Side-chain replacements in a nanobody against a DUF1326 protein

The target, a DUF1326 domain-containing protein from the Terrabacteria group: MTSTYEIEGRLLEVCTCNTLCPCWVGEDPDGGTCDSVFGWAVDKGIIEGVDVSGRILGLSVHIPGNVLDGNWKAVVYVDDQSTQEQQDALLKVFTGQLGGAIADIAGLIGEVIAVERVPITFNVEEGEGTMTISDIAEMKLAPFMGATGKPTALQETAFSTIPGSPAYVGKAEYFRRYEASHGMSDIDITGQNAIQGSFRFFA

The starting nanobody: EVQLVESGGGLVQPGGSLRLSCVGSGRTNFLFEMGWYRQAPGQEPEFLARIIATGNTNYADSVKGRFTISRDLAKSTVYLQMDYLKPEDTAVYYCNARPLLSEEDAWGQGTQVTVSS

Predicted structure:
Amino acid sequence: MTSTYEIEGRLLEVCTCNTLCPCWVGEDPDGGTCDSVFGWAVDKGIIEGVDVSGRILGLSVHIPGNVLDGNWKAVVYVDDQSTQEQQDALLKVFTGQLGGAIADIAGLIGEVIAVERVPITFNVEEGEGTMTISDIAEMKLAPFMGATGKPTALQETAFSTIPGSPAYVGKAEYFRRYEASHGMSDIDITGQNAIQGSFRFFA
Amino acid sequence: EVQLVESGGGLVQPGGSLRLSCVGSGRTNFLFEMGWYRQAPGQEPEFLARIIATGNTNYADSVKGRFTISRDLAKSTVYLQMDYLKPEDTAVYYCNARPLLSEEDAWGQGTQVTVSS
């Protein structure tokens, strides 16, 4: 046993900020607050012997100020294709019970409103594609293209944790979120921030 | 890179106080966790205190009630106030810092604290 867990894959954040979302570089959100949906798609992962490859965790958040000030309100969505073992393992990691750098996210959340098991799809490659969380959230995104015809990317951001990996920066053609029942804003916007990066967490 | 420089160490009599400072430079805007450790000769390093970006603190039992960690975000500085110092507090004191979601810590070079009459 060389590690308690290791997970890696693609992460997505779509939010109410203009492109580029300042939160990805530790600056205050546009307008003072940020409402966003995060998705972590585990491409490869084992947590305490449980294979969680292919599973997805979603996080719907209200960030009341700078991301580092914490006090986030959050609803956690677990991929309903997860077995009970997979769900329990994912939640141990993302709540910080097993340590590692991902525990920082749990430290920033001031209130977990709910943890729900729902269908989640995540079909995003190089910043282009779609994500859905049940009938609760949906988004479609594409990256900006640079002068050489390649996707625009950031390096060394707060949320993309694989050294040297790109975080593809673009816009959401649509971003819809229906969270009023949880006391968070409903969202129905176009042309705002979408960033897709990569993650690796272990302990 | 984040660079950390400790200061404020020195010689103090038992029962005295010292305030250590740790000044960060470089890319400090992502720092999530900052803390203090110490190491006496022939001993393993010992965790003392940490503070996270939200202001929450955590202390080792051996120093709880005597040591206080604090920070000044505008100066990228973390402090360790050490009161009621004892000879067993003699050690090299190290500051560390970890950026948000990072698996890598930055460490200072340490500052010597000696408690003796």
């Amino acid at each position: 046993m060389t590690s308690t867990y290791e997970i890696e894959g693609r992460l997505l954040e779509v939010c109410t900020c203009n492109t580029l979302c300042p939160c990805w570089v530790g600056e205050d959100p546009d307008g003072g607050t940020c409402d966003s949906v995060f998705g972590w798609a585990v491409d490869k992962g084992i947590i305490e012997g449980v294979d969680v490859s292919g599973r997805i965790l979603g996080l719907s958040v209200h960030i009341p100020g700078n991301v580092l000030d914490g006090n986030w309100k959050a609803v956690v969505y677990v991929d309903d294709q997860s077995t009970q073992e997979q769900q329990d393992a994912l939640l141990k990691v993302f709540t910080g019970q097993l340590g590692g750098a991902i525990a920082d996210i749990a430290g920033l959340i001031g209130e977990v409103i709910a943890v729900e098991r729902v269908p989640i799809t995540f079909n995003v490659e190089e910043g282009e594609g779609t994500m859905t969380i049940s009938d609760i959230a949906e988004m479609k995104l594409a990256p900006f293209m640079g002068a050489t015809g390649k996707p625009t990317a950031l390096q060394e951001t707060a949320f993309s944790t694989i050294p040297g990996s790109p975080a593809y920066v673009g816009k959401a053609e649509y971003f819809r979120r229906y969270e009023a029942s949880h006391g968070m804003s409903d969202i129905d916007i176009t042309g705002q921030n979408a960033i897709q990066g990569s993650f690796r967490f272990f302990a | 890179e984040v660079q950390l420089v400790e200061s404020g160490g020195g010689l103090v009599q038992p029962g005295g106080s010292l305030r250590l400072s740790c000044v960060g430079s470089g890319r400090t805007n992502f720092l999530f966790e900052m803390g203090w450790y110490r190491q006496a000769p022939g001993q393993e390093p010992e965790f003392l205190a940490r503070i996270i970006a939200t202001g929450n603190t955590n202390y080792a039992d051996s120093v709880k009630g005597r040591f206080t960690i604090s920070r000044d975000l505008a100066k990228s500085t973390v402090y360790l106030q050490m009161d009621y110092l004892k000879p067993e507090d003699t050690a090299v004191y190290y500051c560390n810092a970890r950026p948000l979601l990072s698996e890598e810590d930055a460490w200072g070079q340490g500052t010597q604290v000696t408690v003796s009459s």

Numbering runs sequentially along each chain, not by an antibody scheme. All structures and effects described here were computed, and none was tested by experiment.

The target site combined a helical stretch, including Ala101, Asp104, Ile105 and Leu108, with Leu68, loop residues Ala158, Phe159 and Thr161, and strand residues Phe201 and Phe202. The binder's CDR3 reached it through Arg98, Leu100, Leu101 and Glu103, and its CDR2 through Ala53. In CDR1, Phe32 lay against the helical stretch, while Asn29 and Phe30 met the target around Val25. Every replacement was made in the binder and compared with the baseline, the best design up to that point.

Design 1. With p.Phe32Tyr in place, the binder was predicted to bind far more weakly. Phe32 in CDR1 had rested on target Asp104 and Leu108. Tyrosine added only a hydroxyl, but no reliable complex emerged, so contacts could not explain the loss.

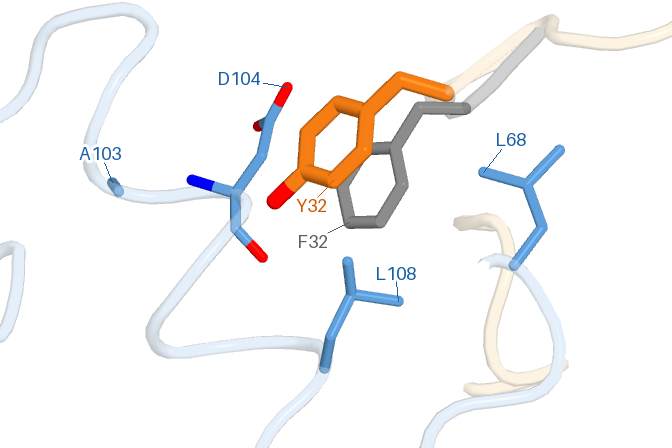
Replacement p.Phe32Tyr overlaid on the baseline pose near target Asp104 and Leu108, with the old side chain gray, the new one orange and target residues blue. The close-ups each come from a single predicted structure, whose polar contacts are dashed; only those that persist from model to model count as bonds in the text.

Design 2. Upon p.Arg98Asp, the complex was predicted to form much less readily. Arg98 in CDR3 had made a salt bridge with target Asp104, and the variant could not be placed confidently. Facing one carboxylate with another presumably turned attraction into repulsion.

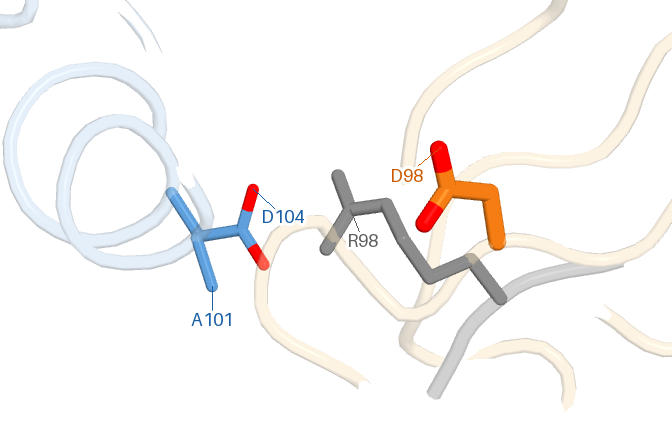
Replacement p.Arg98Asp overlaid on the baseline pose near target Ala101 and Asp104.

Design 3. Carrying p.Leu100Phe, the binder was expected to bind better than the baseline. The ring kept leucine's contacts with target Leu68, Asp104 and Leu108 and added Ala158 and Phe159, although binder Phe30 lost touch with target Trp24. The larger side chain probably filled this mostly hydrophobic patch more completely. This design became the baseline.

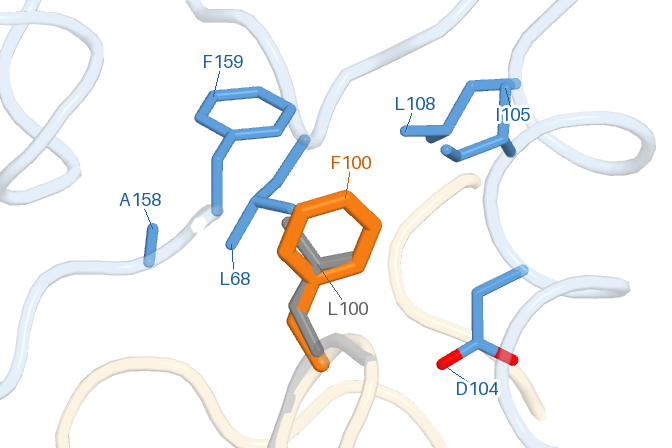
Replacement p.Leu100Phe among target Leu68, Leu108, Ala158 and Phe159.

Design 4. For p.Phe32Tyr, now alongside Phe100, the predicted change in binding was negligible. Tyrosine lay against target Asp104 and Leu108 just as phenylalanine had, and the baseline kept Phe32. The contrast with design 1 showed that a replacement's computed effect can depend on the rest of the binder.

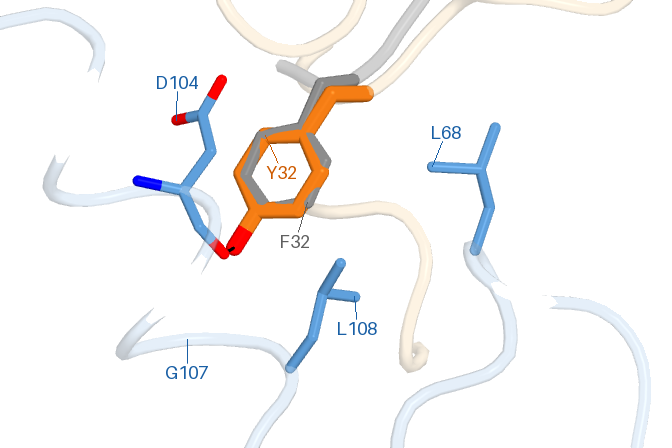
Replacement p.Phe32Tyr beside target Asp104 and Leu108.

Design 5. The replacement p.Glu103Tyr improved predicted binding. Glutamate had touched target Ala101 and Phe202 and hydrogen-bonded to the Ala101 backbone. Tyrosine preserved all this, adding contact with Gly100 and a hydrogen bond to the Phe202 backbone. A ring with a polar tip apparently suited a spot offering both nonpolar surface and exposed backbone. Tyr103 joined the baseline.

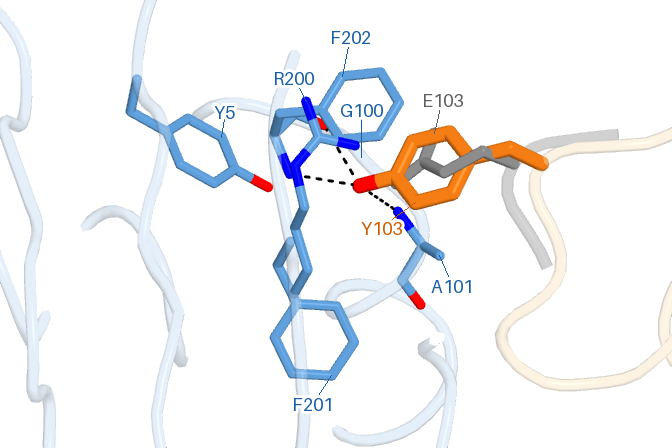
Replacement p.Glu103Tyr beside target Gly100, Ala101 and Phe202.

Design 6. With p.Tyr103Trp in place, modelled binding was far weaker. Tryptophan touched target Thr161 and Phe202 but gave up Gly100, Ala101 and both backbone hydrogen bonds. Aromatic character alone seemed insufficient, perhaps because the bulkier indole could not sit where tyrosine had.

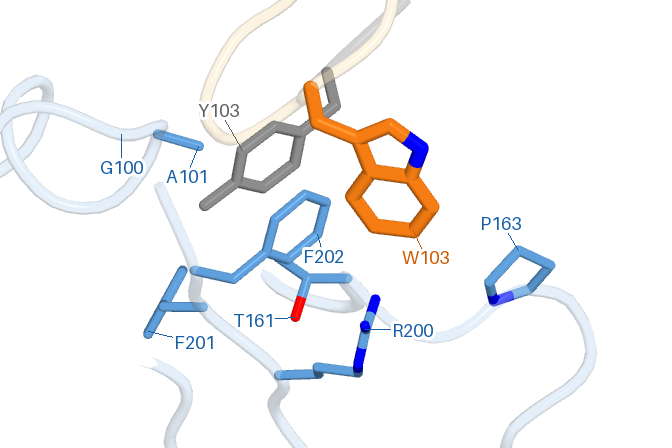
Replacement p.Tyr103Trp near target Ala101, Thr161 and Phe202.

Design 7. Upon p.Thr54Glu and p.Tyr103Glu together, the complex was expected to form much less readily. Position 54 in CDR2 only grazed the target before and after. Glu103 kept just the hydrogen bond to target Ala101; binder Ala53 left target Leu68, and binder Phe30 gained target Thr157. Undoing design 5 probably contributed, but the two effects were not separated.

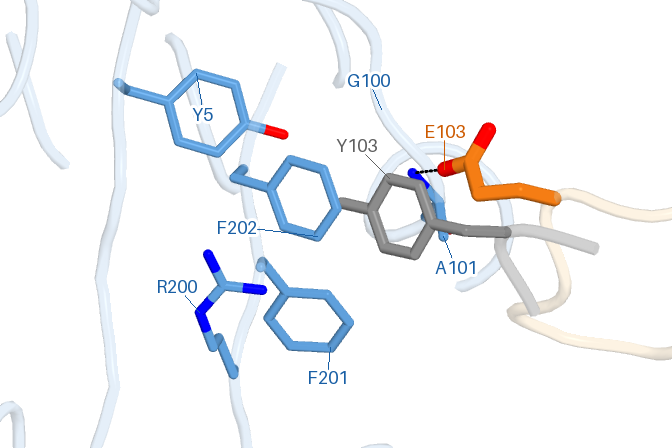
Replacement p.Tyr103Glu near target Gly100, Ala101 and Phe202.

Design 8. Carrying p.Phe30Trp and p.Phe32Leu, the binder was predicted to bind far worse than the baseline. Trp30 covered the same target residues as Phe30, namely Val25, Gly26 and Ala158, whereas Leu32 retained Asp104 but lost Leu108. Either reduced packing at 32 or added bulk at 30 could have been responsible.

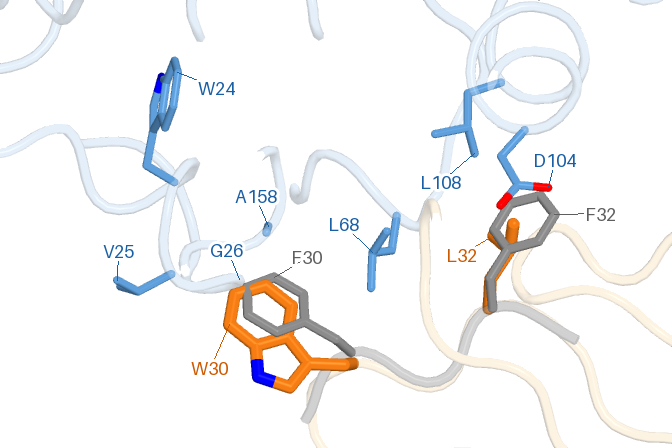
Replacements p.Phe30Trp and p.Phe32Leu near target Val25, Ala158, Asp104 and Leu108.

Design 9. For p.Tyr103Arg, the computed change in binding was a decrease. Arginine kept the packing and backbone hydrogen bond at target Phe202 but no longer reached Gly100 or Ala101, while binder Phe30 picked up target Thr157. The flexible, charged chain seemed to do only half of tyrosine's job.

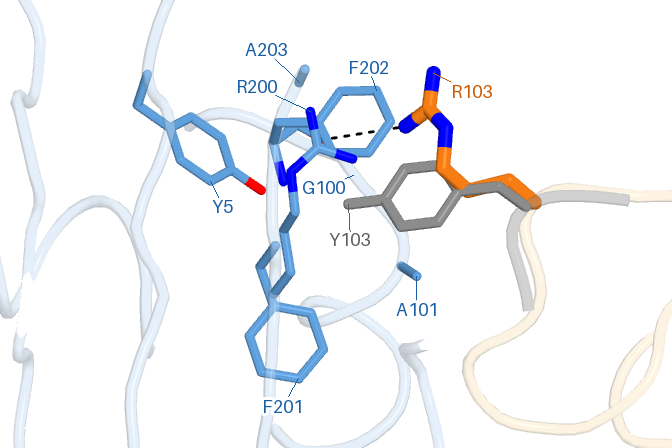
Replacement p.Tyr103Arg near target Ala101 and Phe202.

Design 10. The replacement p.Tyr103Pro weakened predicted binding. Of tyrosine's contacts, only packing against target Phe202 survived. Proline was short, lacked a side-chain donor and restricted the loop's backbone, any of which might have mattered.

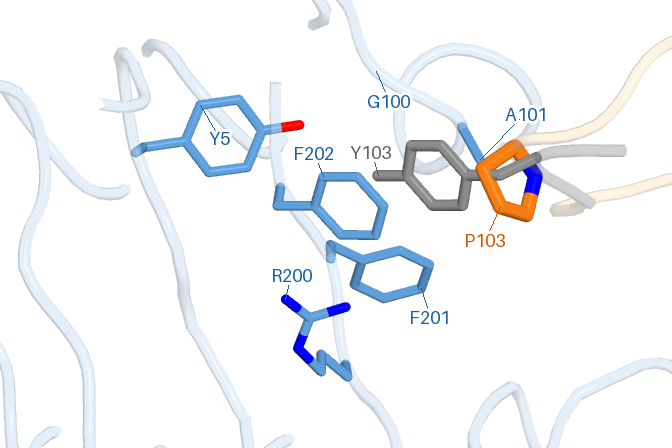
Replacement p.Tyr103Pro near target Ala101 and Phe202.

Design 11. With p.Leu101Phe in place, the binder was expected to bind less well. Leu101 had nestled among target Ile105, Phe159, Thr161 and Phe201, its backbone hydrogen-bonded to Asp104. Phenylalanine kept these and added Ala101 and Ile102, but binder Phe100 lost a contact it had by then made with target Ile105. The ring may have crowded a pocket that leucine already filled, so touching more residues did not help.

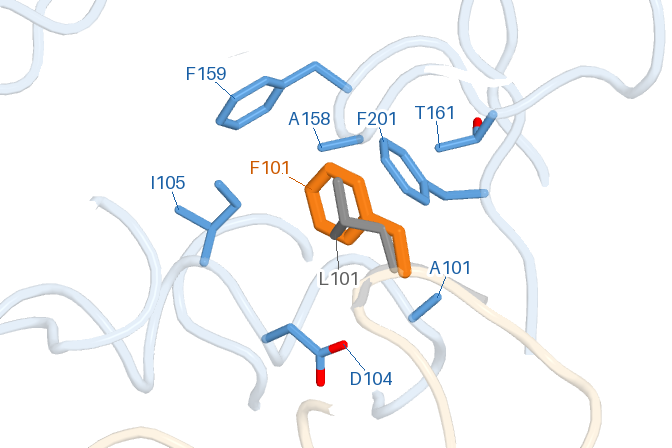
Replacement p.Leu101Phe among target Ile105, Phe159, Thr161 and Phe201.

Design 12. Upon p.Arg98Tyr, the complex was predicted to form far less readily. No dependable arrangement was found, and a neutral ring could not supply arginine's salt bridge to target Asp104. Together with design 2, this suggested that losing the positive charge was costly even without introducing repulsion.

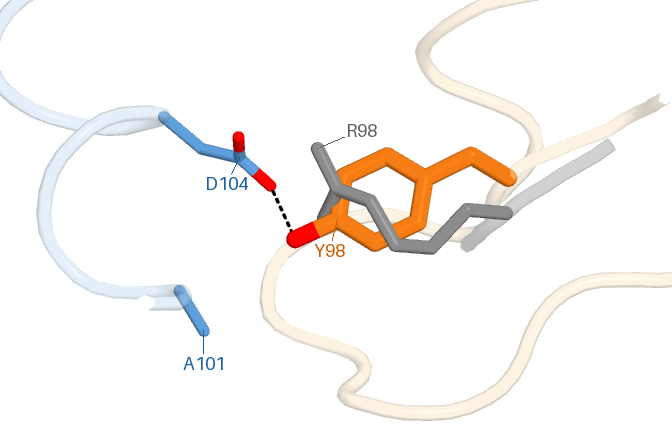
Replacement p.Arg98Tyr near target Ala101 and Asp104.

Design 13. Carrying p.Tyr103Asp, the binder was modelled as binding worse than the baseline. Aspartate touched only target Phe202 and made neither hydrogen bond, and binder Phe100 again lost target Ile105. The short, charged side chain probably could not span tyrosine's contacts.

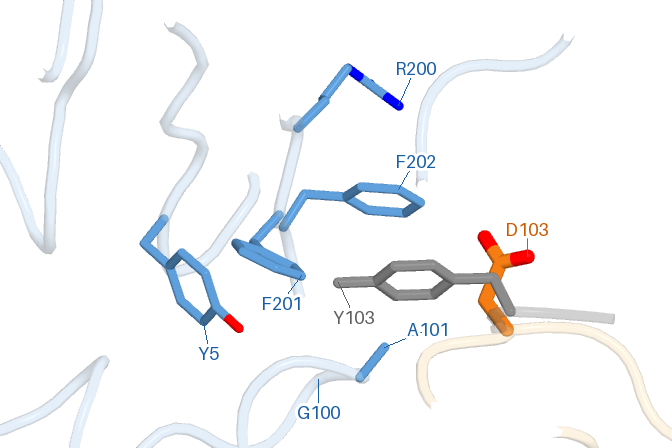
Replacement p.Tyr103Asp near target Gly100, Ala101 and Phe202.

Design 14. For p.Phe100Arg, the predicted change in binding was a large decrease. Phe100 had lain against target Leu68, Asp104, Ile105, Leu108, Ala158 and Phe159, whereas the variant found no convincing position. Despite the nearby aspartate, burying a charge among these mostly nonpolar residues was probably unfavorable.

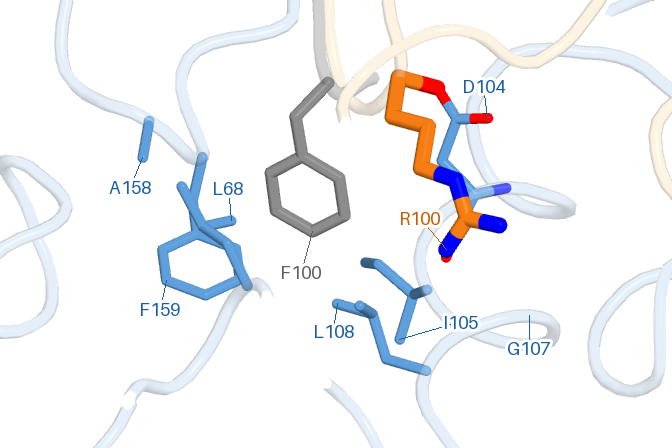
Replacement p.Phe100Arg near target Leu68, Asp104, Leu108 and Phe159.

Design 15. The replacements p.Phe100Ile and p.Tyr103Trp together greatly weakened predicted binding. Both of the baseline's CDR3 rings at the interface were exchanged, and the modelled complex was too uncertain to yield contacts. Trp103 alone had already caused a large loss, so isoleucine's own effect remained unknown.

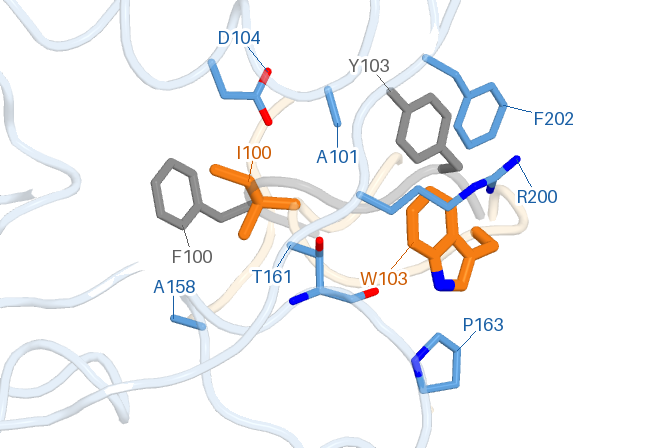
Replacements p.Phe100Ile and p.Tyr103Trp overlaid on the baseline pose near target Asp104, Ala158 and Phe202.

Design 16. With p.Leu101Tyr in place, the binder was expected to bind far more weakly. No trustworthy structure showed what became of leucine's contacts with target Ile105, Phe159, Thr161 and Phe201. Tyrosine plausibly combined the crowding suspected in design 11 with the cost of burying a hydroxyl.

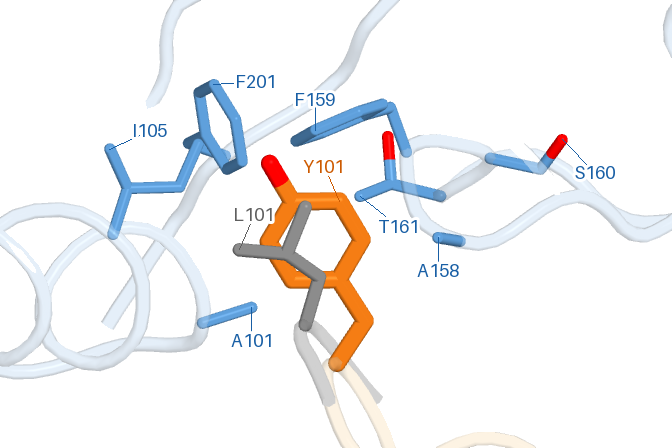
Replacement p.Leu101Tyr near target Ile105, Phe159, Thr161 and Phe201.

Design 17. Upon p.Tyr103Leu, the complex was predicted to form less readily. Leucine still touched target Ala101 and Phe202 but lost Gly100 and both hydrogen bonds, while binder Phe30 gained target Thr157. Hydrophobic contact alone apparently could not match tyrosine.

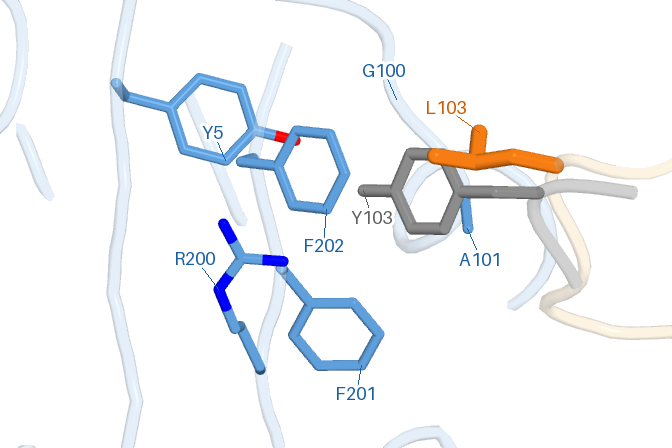
Replacement p.Tyr103Leu beside target Ala101 and Phe202.

Design 18. Carrying p.Phe32Tyr and p.Ala53Ser, the binder was predicted to bind better than the baseline. Both positions kept their packing, and each gained a hydrogen bond to the target backbone, Tyr32 at Asp104 and Ser53 at Leu68. Tyr32 had made no such bond in design 4, and Ser53 was never tried alone, so neither could be credited separately. Both were carried forward.

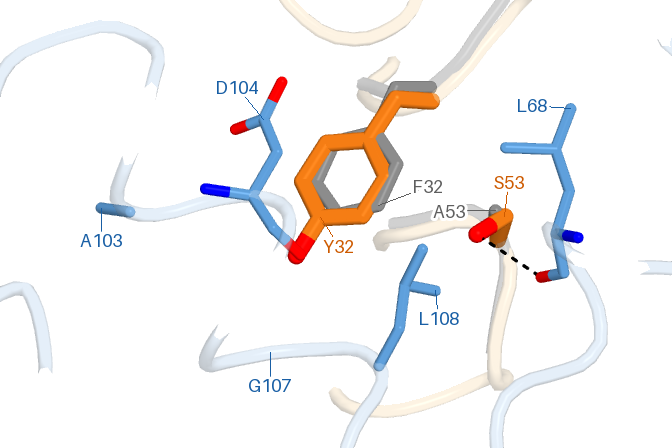
Replacements p.Phe32Tyr and p.Ala53Ser beside target Leu68, Asp104 and Leu108.

Design 18 was the best overall, combining p.Phe32Tyr, p.Ala53Ser, p.Leu100Phe and p.Glu103Tyr. Its predicted binding was far better than that of the starting nanobody, although its modelled interface was only moderately certain.

The final sequence: EVQLVESGGGLVQPGGSLRLSCVGSGRTNFLYEMGWYRQAPGQEPEFLARIISTGNTNYADSVKGRFTISRDLAKSTVYLQMDYLKPEDTAVYYCNARPFLSYEDAWGQGTQVTVSS

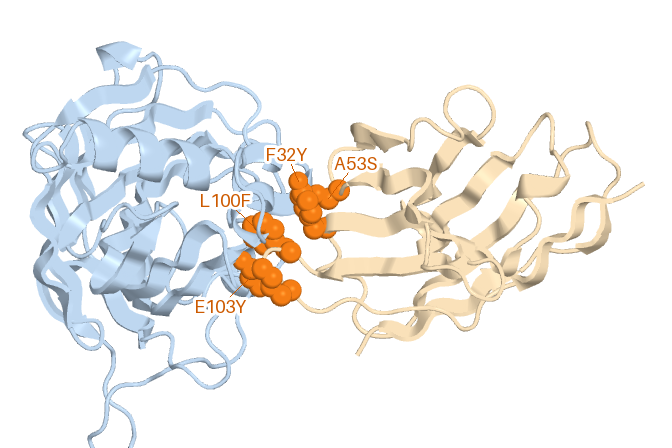
The whole final complex, with the target pale blue, the binder pale orange and side chains that differ from the start as orange spheres.

Against this target, the predictions favored an interface carried by CDR3. Binder position 98 called for arginine to pair with target Asp104, and position 100 for phenylalanine to cover the hydrophobic patch formed by target Leu68, Ile105, Leu108 and Phe159. Position 101 suited leucine in the pocket by target Phe201. Position 103 did best with tyrosine, which both packed and hydrogen-bonded at target Ala101 and Phe202. Around this core, the predictions supported keeping binder Phe30 against target Val25 and pairing Tyr32 with Ser53, whose hydroxyls could reach the target backbone.

They argued against losing the positive charge at binder position 98, placing one at 100, putting an aromatic ring at 101, or combining Trp30 with Leu32. At 103, every alternative tried fell short of tyrosine, whether bulkier, smaller, charged or purely hydrophobic.